# Shaping a nanobody against a YraN family protein

The target is a bacterial protein of the YraN family. Its site comprises one face of a helix, the loop and strand that follow, and the nearby C-terminus.

Target sequence: MNMKNLYLYGKLFTEDFFTNMKNLGKITESIAEKFLIKNGYKILEKNYWLKRYGEIDIIAKKDKIYYFYEVKALKENSIFDPSIHYSSQKKKRLEKLVLYYTNKHNIDEYIRGLITIKIGKKIKIKKYENV

Starting nanobody: QVQLQESGGGLVQAGGSLRLSCAASGTISRIVRSGWYRQAPGKEREFVATINIFGDTTYADSVKGRFTISRDNAKNTVYLQMNSLKPEDTAVYYCAVFIGGSRSLRYWGQGTQVTVSS

This is the structural model for those sequences.
Amino acid sequence: MNMKNLYLYGKLFTEDFFTNMKNLGKITESIAEKFLIKNGYKILEKNYWLKRYGEIDIIAKKDKIYYFYEVKALKENSIFDPSIHYSSQKKKRLEKLVLYYTNKHNIDEYIRGLITIKIGKKIKIKKYENV
Amino acid sequence: QVQLQESGGGLVQAGGSLRLSCAASGTISRIVRSGWYRQAPGKEREFVATINIFGDTTYADSVKGRFTISRDNAKNTVYLQMNSLKPEDTAVYYCAVFIGGSRSLRYWGQGTQVTVSS
């Protein structure tokens, strides 16, 4: 089964269904990155990984505030509640990563956030902050 | 709210040492990072050192090897050991703490004067 063209704000995406399934995460992160750049963010890190603490998908800056974003793809018909997205273990590991990074770079202000992307006939992007 | 009290400043000759203390009180359970900053007359406040609750430390290049930040969790106190002091280290030293979570908040102390004579 082949997934044909995927449109993003009038842009054409060429795809092979099996390639796009393997690359859905990368496509989702690329959409989030472009969304942030369009909204005045500077991308500092992508897929930042720290041994023992895990990974954060995007670290970005706007003005003097640093943003630590996870990016999550959602099914078109899904209902998503950001308040229950994180397990307590995942929260603790993410907190350690953020505190390591902010201490290393002497970051005064940060916000943790989540970007969700629903891909269907239309791409819907939601940004949650203070998660 | 968090209240911060710095102590340990004073006058010292070049090459000497001082230890600054910053005692935190109030709603301190959410402190995730503490640090020292300094401000010389007519200059902007600049970063000196930070330590987080996991013990990670970071220093400004100008103080590396001479200054050491440390923490006593039982006393809710952060220290800055300053060795090999230079006249360029003369400034008001400010303690800062950061309240963690999904968003950072920062609180400042009142400052303590450090004067290094040549």
């Amino acid at each position: 089964m082949n997934m044909k063209n995927l449109y993003l704000y009038g842009k054409l995406f060429t795809e092979d269904f099996f390639t796009n399934m393997k690359n859905l995460g990368k496509i989702t992160e690329s959409i989030a990155e472009k969304f942030l750049i369009k909204n005045g963010y500077k991308i500092l890190e992508k897929n930042y990984w720290l041994k023992r603490y895990g990974e954060i998908d995007i670290i970005a800056k706007k003005d003097k505030i640093y943003y630590f974003y996870e990016v999550k793809a959602l099914k078109e018909n899904s209902i998503f509640d950001p308040s229950i997205h994180y397990s307590s273990q995942k929260k603790k590991r993410l907190e350690k990563l953020v505190l390591y990074y902010t201490n290393k770079h002497n970051i005064d202000e940060y916000i943790r956030g989540l970007i969700t992307i629903k891909i269907g006939k239309k791409i819907k992007i939601k940004k949650y902050e203070n998660v | 709210q968090v209240q911060l009290q710095e102590s340990g400043g004073g006058l010292v000759q070049a090459g000497g040492s001082l230890r600054l203390s910053c005692a935190a009180s109030g709603t301190i359970s959410r402190i995730v990072r503490s640090g020292w900053y300094r401000q010389a007359p007519g200059k902007e406040r600049e970063f000196v050192a930070t330590i987080n609750i996991f013990g990670d430390t970071t220093y400004a290049d100008s103080v590396k090897g001479r200054f050491t930040i440390s923490r006593d969790n039982a006393k809710n106190t952060v220290y800055l050991q300053m060795n090999s002091l230079k006249p360029e280290d003369t400034a008001v030293y400010y303690c800062a703490v950061f309240i963690g979570g999904s968003r950072s908040l920062r609180y400042w102390g009142q400052g303590t004067q450090v004067t290094v004579s040549s």

Numbering is sequential along each chain and follows no antibody scheme. Initially, the binder's CDR1 and CDR2 loops meet the target helix around Leu99 and Asn103, while CDR3 runs along target residues Asp108 to Arg112. All structures and outcomes come from comparing computer predictions, with nothing measured. Each design modifies the best one so far, called the working design.

## 1. Ser102Arg

In CDR3, Ser102 pairs its backbone with target Arg112, hydrogen-bonds to the Asn130 backbone and rests against Asn130 and Val131. With arginine, predicted affinity is about the same, and serine stays. The variant cannot be placed reliably, so its contacts offer no explanation.

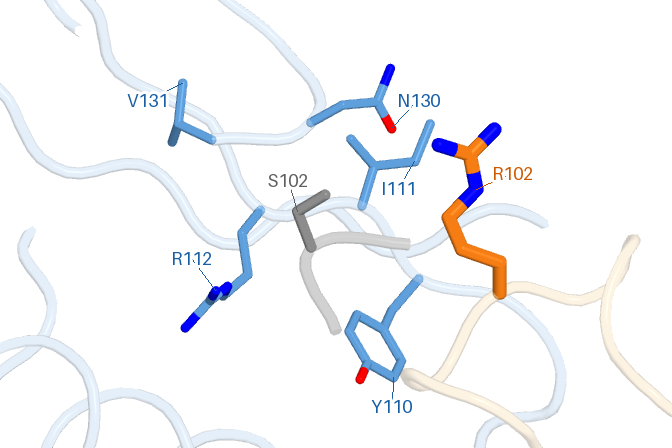
Ser102Arg overlaid on the earlier pose, with the old side chain gray, the new one orange, and target residues including Arg112, Asn130 and Val131 blue. Dashes in these pictures mark polar contacts in a single prediction; only those that persist from model to model count as bonds in the text.

## 2. Phe54Tyr

Phe54 in CDR2 lies against Lys96 and Leu99 of the target helix. Predicted affinity increases, and this becomes the working design. Tyrosine keeps both contacts and adds a hydrogen bond to target Glu95, probably the source of the gain.

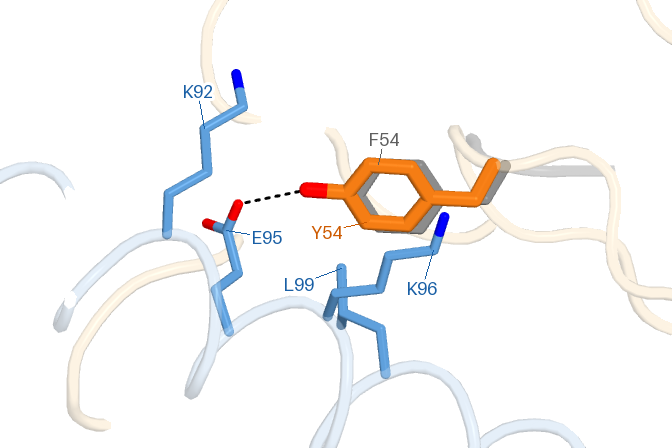
Phe54Tyr beside target Lys92, Glu95, Lys96 and Leu99.

## 3. Arg33Lys

Arg33 in CDR1 touches target Asn103, hydrogen-bonds to Asn106 and the Ile107 backbone, and forms a salt bridge with Asp108. The edit is expected to hurt and is dropped. No dependable pose emerges, but positive charge alone seems insufficient to replace arginine's branched hydrogen-bonding group.

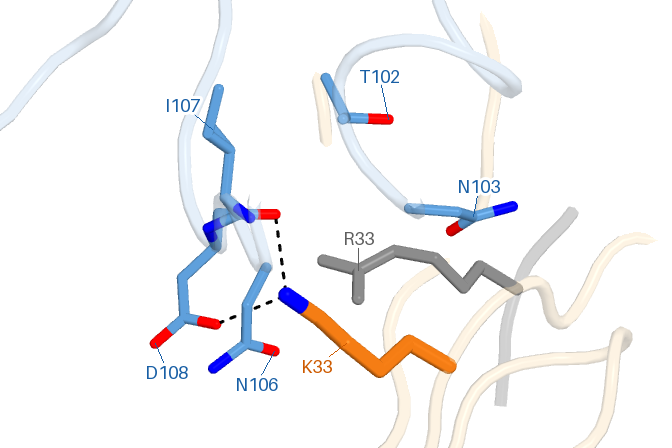
Arg33Lys with target Asn103, Asn106, Ile107 and Asp108.

## 4. Thr50Val

Thr50 in CDR2 sits against target Asn103 and hydrogen-bonds to it. Predicted affinity is lower with valine, so threonine remains. The new geometry is uncertain, but since the two side chains are similar in size, the missing hydroxyl is the likely cost.

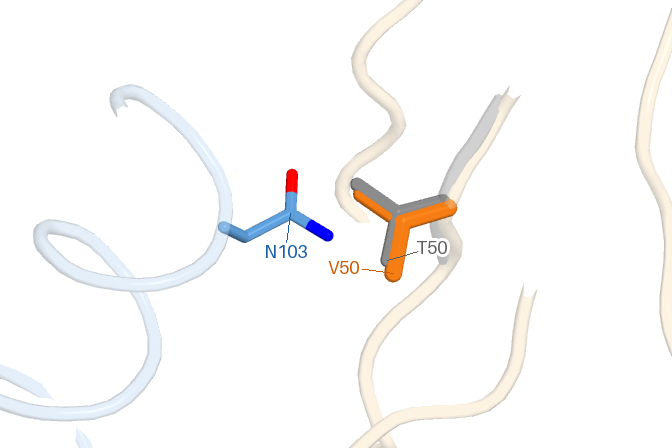
Thr50Val overlaid on the earlier pose beside target Asn103.

## 5. Tyr54Ile

The binder's Tyr54 bonds to target Glu95 and covers Lys96 and Leu99. Isoleucine is predicted to be damaging and is not kept. Its placement is unresolved, though a short, branched hydrocarbon plausibly loses both the ring's broad contact and the hydroxyl's bond.

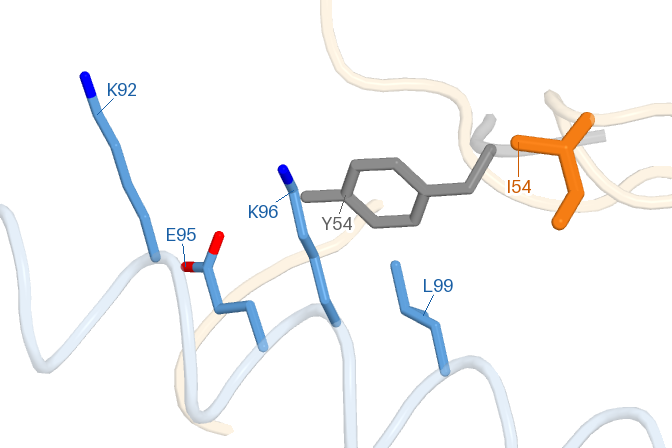
Tyr54Ile with target Lys92, Glu95, Lys96 and Leu99.

## 6. Arg33Tyr

The binder's Arg33 spans target Asn103 and the loop from Asn106 to Asp108. Tyrosine is predicted to be tolerated, without gain, and the working design stands.

The nanobody shifts, bringing Tyr33 against target Glu95 and Leu99, with a hydrogen bond to the Glu95 backbone. Framework Tyr37 trades its bonds to target Asn106 and Asp108 for one to Asn103. The new contacts may roughly offset those lost.

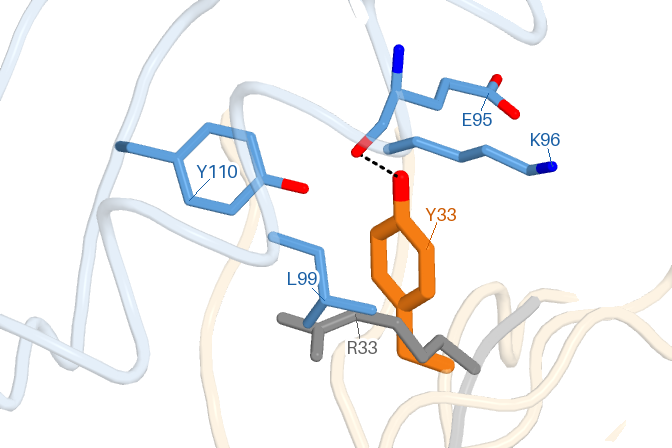
Arg33Tyr near target Glu95, Lys96, Leu99 and Tyr110, with the old binder overlaid on the new pose.

## 7. Ser104Gly + Leu105Tyr

In CDR3, Ser104 touches target Tyr110 and bonds to the backbones of Asp108 and Tyr110, while Leu105 has no lasting target contact. Predicted affinity is higher, and both edits carry forward.

Gly104 retains the backbone pairing with target Tyr110, and Tyr105 only grazes Asp108 and Glu109. Binder Arg103 gains a salt bridge to target Glu109, while Arg33 loses its bridge to Asp108. Glycine may let the loop settle along the strand, but neither edit can be credited alone.

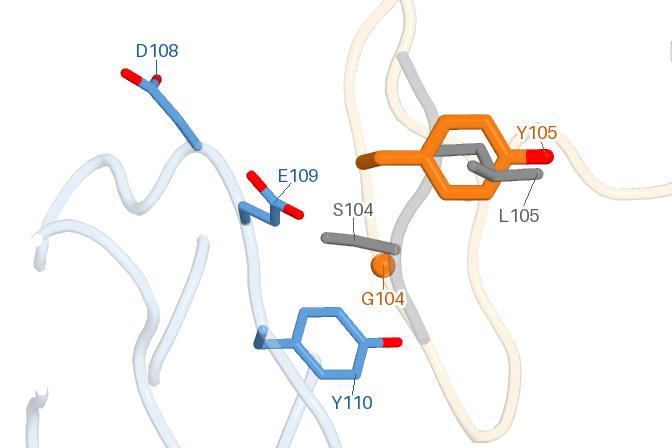
Ser104Gly + Leu105Tyr along target Asp108, Glu109 and Tyr110.

## 8. Arg33Gln + Gly104Arg

Binder Arg33 contacts target Asn103, Asn106 and Ile107, and Gly104 pairs with the Tyr110 backbone. Predicted affinity decreases, so neither edit stays.

In a shifted pose, Gln33 lies against target Leu99. Arg104 keeps the backbone bond and leans on Tyr110, but brings its positive charge near target Arg112. Repulsion and the lost bonds to the target loop could both contribute.

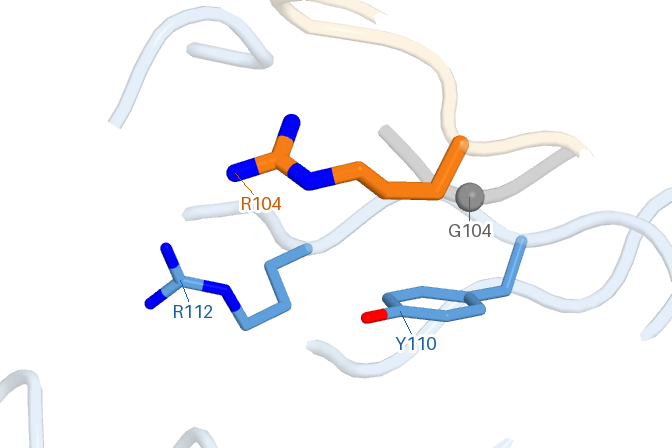
Gly104Arg beside target Tyr110 and Arg112.

## 9. Ser102Ala

Binder Ser102 pairs with target Arg112 and offers its hydroxyl to the Asn130 backbone. Alanine leaves predicted affinity essentially unchanged, and the working design stays as it is. The Arg112 bond and the contacts with target Asn130 and Val131 survive, suggesting that the hydroxyl adds little.

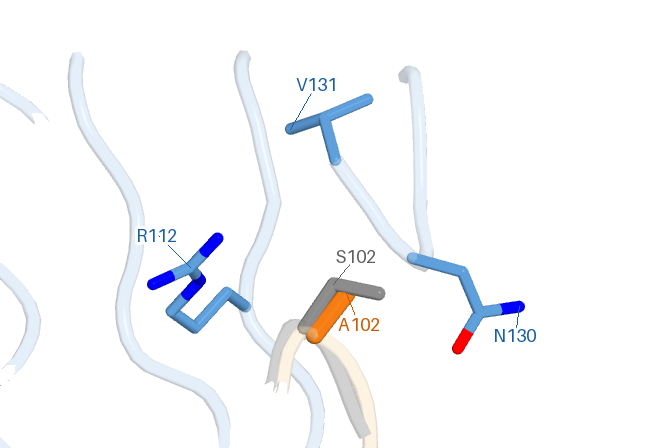
Ser102Ala with target Arg112, Asn130 and Val131.

## 10. Phe98Met

Phe98 in CDR3 rests on target Asp108. Methionine is predicted to be tolerated, but brings no advantage and is not adopted. It reaches target Asp108 and Tyr110 while nearby hydrogen bonds rearrange, so a flexible hydrophobic chain can apparently stand in for the ring.

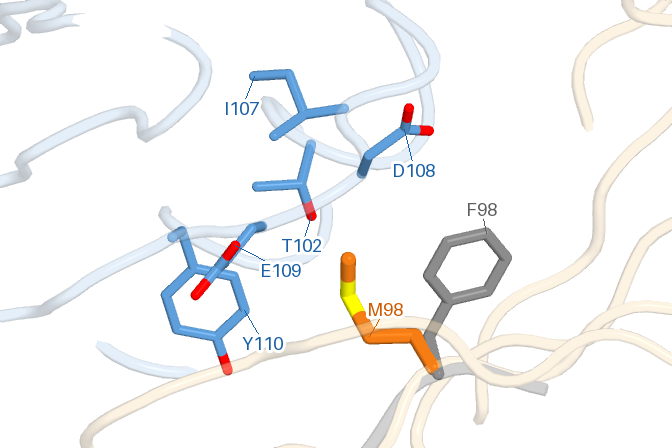
Phe98Met among target Thr102, Ile107, Asp108 and Tyr110.

## 11. Tyr54Trp + Thr57Gln + Gly104Trp + Arg106Tyr

In CDR2, Tyr54 covers target Lys96 and Leu99, and Thr57 brushes Asn103. In CDR3, Gly104 pairs with target Tyr110, and Arg106 forms a salt bridge with Asp108. Predicted affinity is far lower, and all four edits are discarded.

No trustworthy pose results. Crowding at the strand and loss of the salt bridge are plausible causes, but the effects cannot be separated.

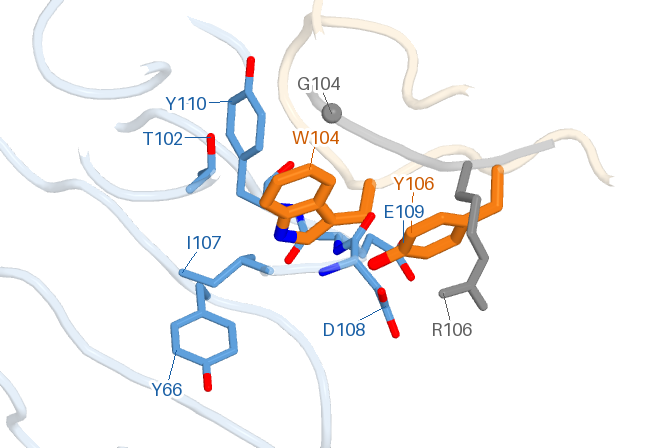
Gly104Trp and Arg106Tyr overlaid on the earlier pose near target Ile107, Asp108, Glu109 and Tyr110.

## 12. Asn52Trp

Asn52 in CDR2 hydrogen-bonds to the backbone of target Leu99 and touches Asn103. The edit is predicted to be advantageous and enters the working design.

Tryptophan lies across both target residues. In CDR1, Arg30 gains a salt bridge to target Glu95, and Arg33 moves its bonds from the target loop to Thr102 and the Leu99 backbone. The gain may reflect this closer engagement of the helix as well as the larger ring.

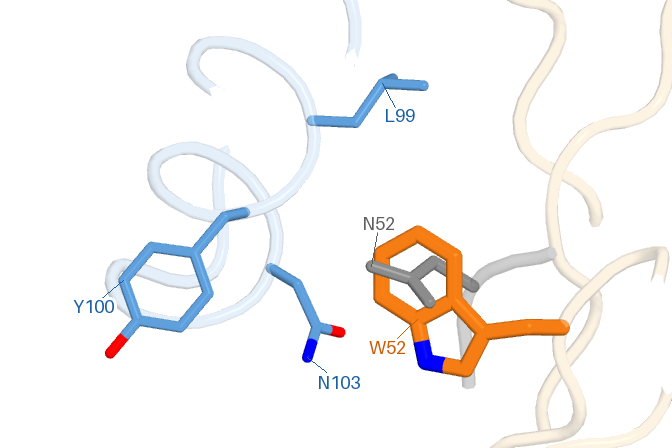
Asn52Trp beside target Leu99, Tyr100 and Asn103.

## 13. Val32Leu + Trp52Asn + Gly101Ser + Ser102Ala

Val32 in CDR1 touches target Leu99, and Trp52 covers Leu99 and Asn103. In CDR3, the Gly101 backbone bonds to target Glu95 and Tyr110, while Ser102 meets Arg112 and the C-terminus. Together the edits are expected to help, and all carry forward.

Leu32 now reaches target Glu95 and Tyr110, possibly tying helix and strand together. Asn52 touches Leu99, while Ser101 and Ala102 keep backbone bonds to Tyr110 and Arg112, respectively. Binder Thr50 and Tyr54 regain bonds to target Asn103 and Glu95. This comparison alone cannot apportion credit.

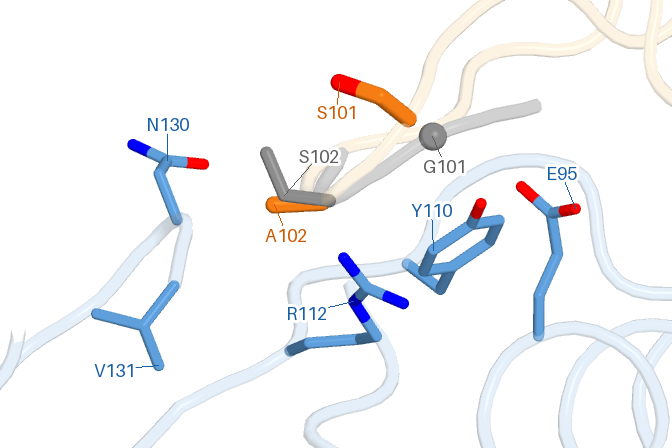
Gly101Ser and Ser102Ala with target Glu95, Tyr110, Arg112, Asn130 and Val131.

## 14. Leu32Val

Binder Leu32 lies against target Glu95 and Tyr110. On returning to valine, predicted affinity decreases sharply, so leucine stays.

Valine touches target Leu99 instead. Binder Arg30 loses its salt bridge, and Arg33 swings back to the target loop. This reversal isolates leucine as important in the working design, probably because its extra reach positions CDR1 on the helix.

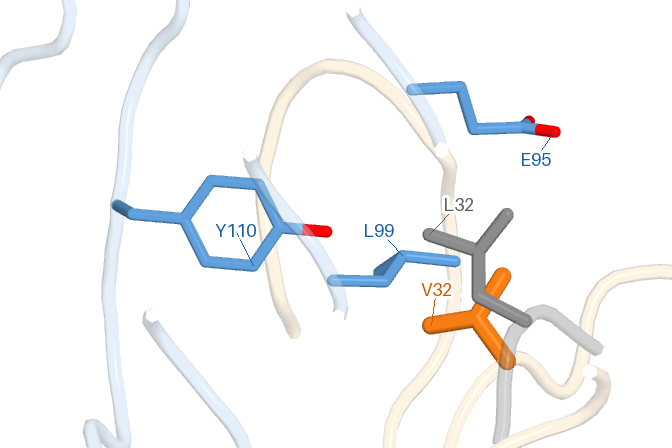
Leu32Val with target Glu95, Leu99 and Tyr110.

## 15. Gly104Leu

Binder Gly104 shares a backbone hydrogen bond with target Tyr110. Leucine is predicted to be very damaging, and glycine remains.

The new side chain touches Tyr110, but the backbone bond disappears, as do binder Leu32's contacts with target Glu95 and Tyr110. Bulk here appears to disrupt the close approach to the strand.

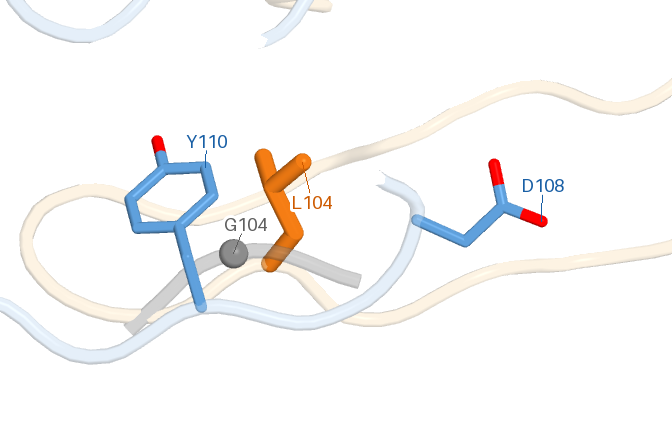
Gly104Leu beside target Asp108 and Tyr110.

## 16. Tyr54Arg + Gly104Asp

Binder Tyr54 lies across target Lys92, Glu95, Lys96 and Leu99, bonding to Glu95, while Gly104 pairs with Tyr110. Predicted affinity is much lower, and the pair is dropped.

Without a reliable pose, the reasons are tentative. Arginine could be repelled by the target's lysines, and aspartate adds bulk and negative charge near target Asp108 and Glu109.

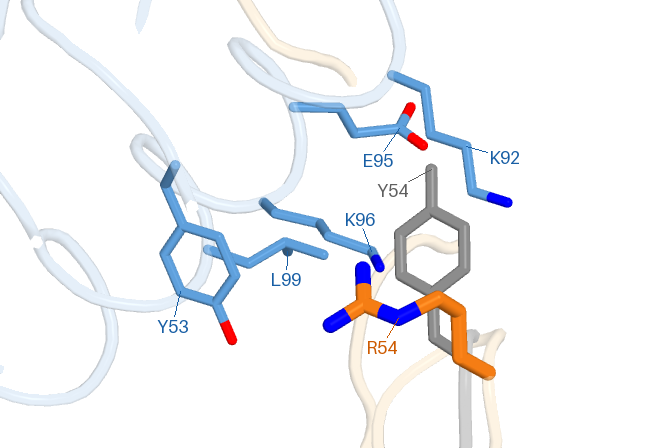
Tyr54Arg overlaid on the earlier pose near target Lys92, Glu95, Lys96 and Leu99.

## 17. Tyr54Lys + Arg106Lys

Binder Tyr54 covers the helix, while Arg106 hydrogen-bonds to target Asn106 and holds Asp108 by a backbone bond and a salt bridge. These edits are expected to hurt greatly, and neither is kept.

Lys54 bonds to target Tyr53 but gives up the helix contacts. Lys106 holds on to target Asp108 but loses Asn106, and CDR1 also sheds contacts. Either edit could be responsible.

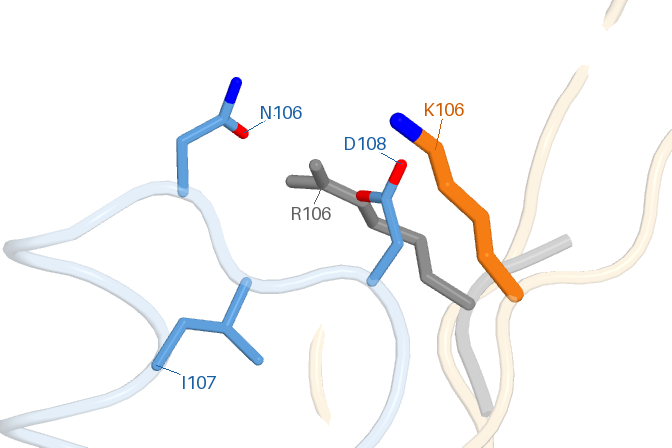
Arg106Lys with target Asn106, Ile107 and Asp108.

## 18. Leu32Tyr

Binder Leu32 spans target Glu95 and Tyr110. With tyrosine, predicted affinity is lower, and leucine is retained.

Tyr32 hydrogen-bonds to target Glu95 and touches Leu99 but misses Tyr110, while binder Tyr54 no longer rests against Glu95. The added bond apparently does not repay the lost packing.

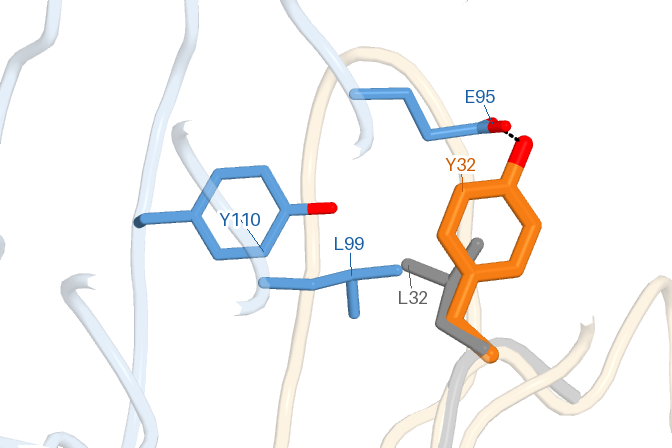
Leu32Tyr with target Glu95, Leu99 and Tyr110.

## What this target wants from a binder

Design 13 is the best overall, with far higher predicted affinity than the start and a confidently modelled interface. Its net edits are Val32Leu + Phe54Tyr + Gly101Ser + Ser102Ala + Ser104Gly + Leu105Tyr.

Final nanobody: QVQLQESGGGLVQAGGSLRLSCAASGTISRILRSGWYRQAPGKEREFVATINIYGDTTYADSVKGRFTISRDNAKNTVYLQMNSLKPEDTAVYYCAVFIGSARGYRYWGQGTQVTVSS

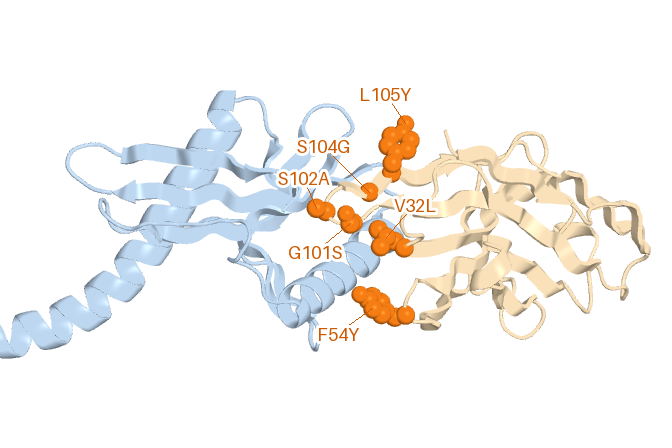
The final complex, with the target pale blue, the binder pale orange and side chains that differ from the start as orange spheres.

On the helix, the predictions favor tyrosine at binder position 54, covering target Lys92, Lys96 and Leu99 while bonding to Glu95. They favor leucine at 32, reaching target Glu95 and Tyr110, and threonine at 50, bonding to Asn103. Binder Arg30 and Arg33 add polar contacts, although tyrosine at 33 is tolerated in an earlier design. Tryptophan at 52 is expected to help in one setting, but the best design does without it.

Along the strand, they favor backbone pairing, with glycine at binder position 104 opposite target Tyr110, and alanine or serine sufficing at 102 opposite Arg112. Binder Arg103 and Arg106 complement the target's acidic Glu109 and Asp108, though neither is tested alone. Position 98 accepts phenylalanine or methionine.

The predictions disfavor valine or tyrosine at binder position 32, lysine at 33, losing the hydroxyl at 50, losing the ring at 54 and adding bulk at 104. Charged residues at 54 and 104 also look best avoided, although that evidence comes only from combined edits.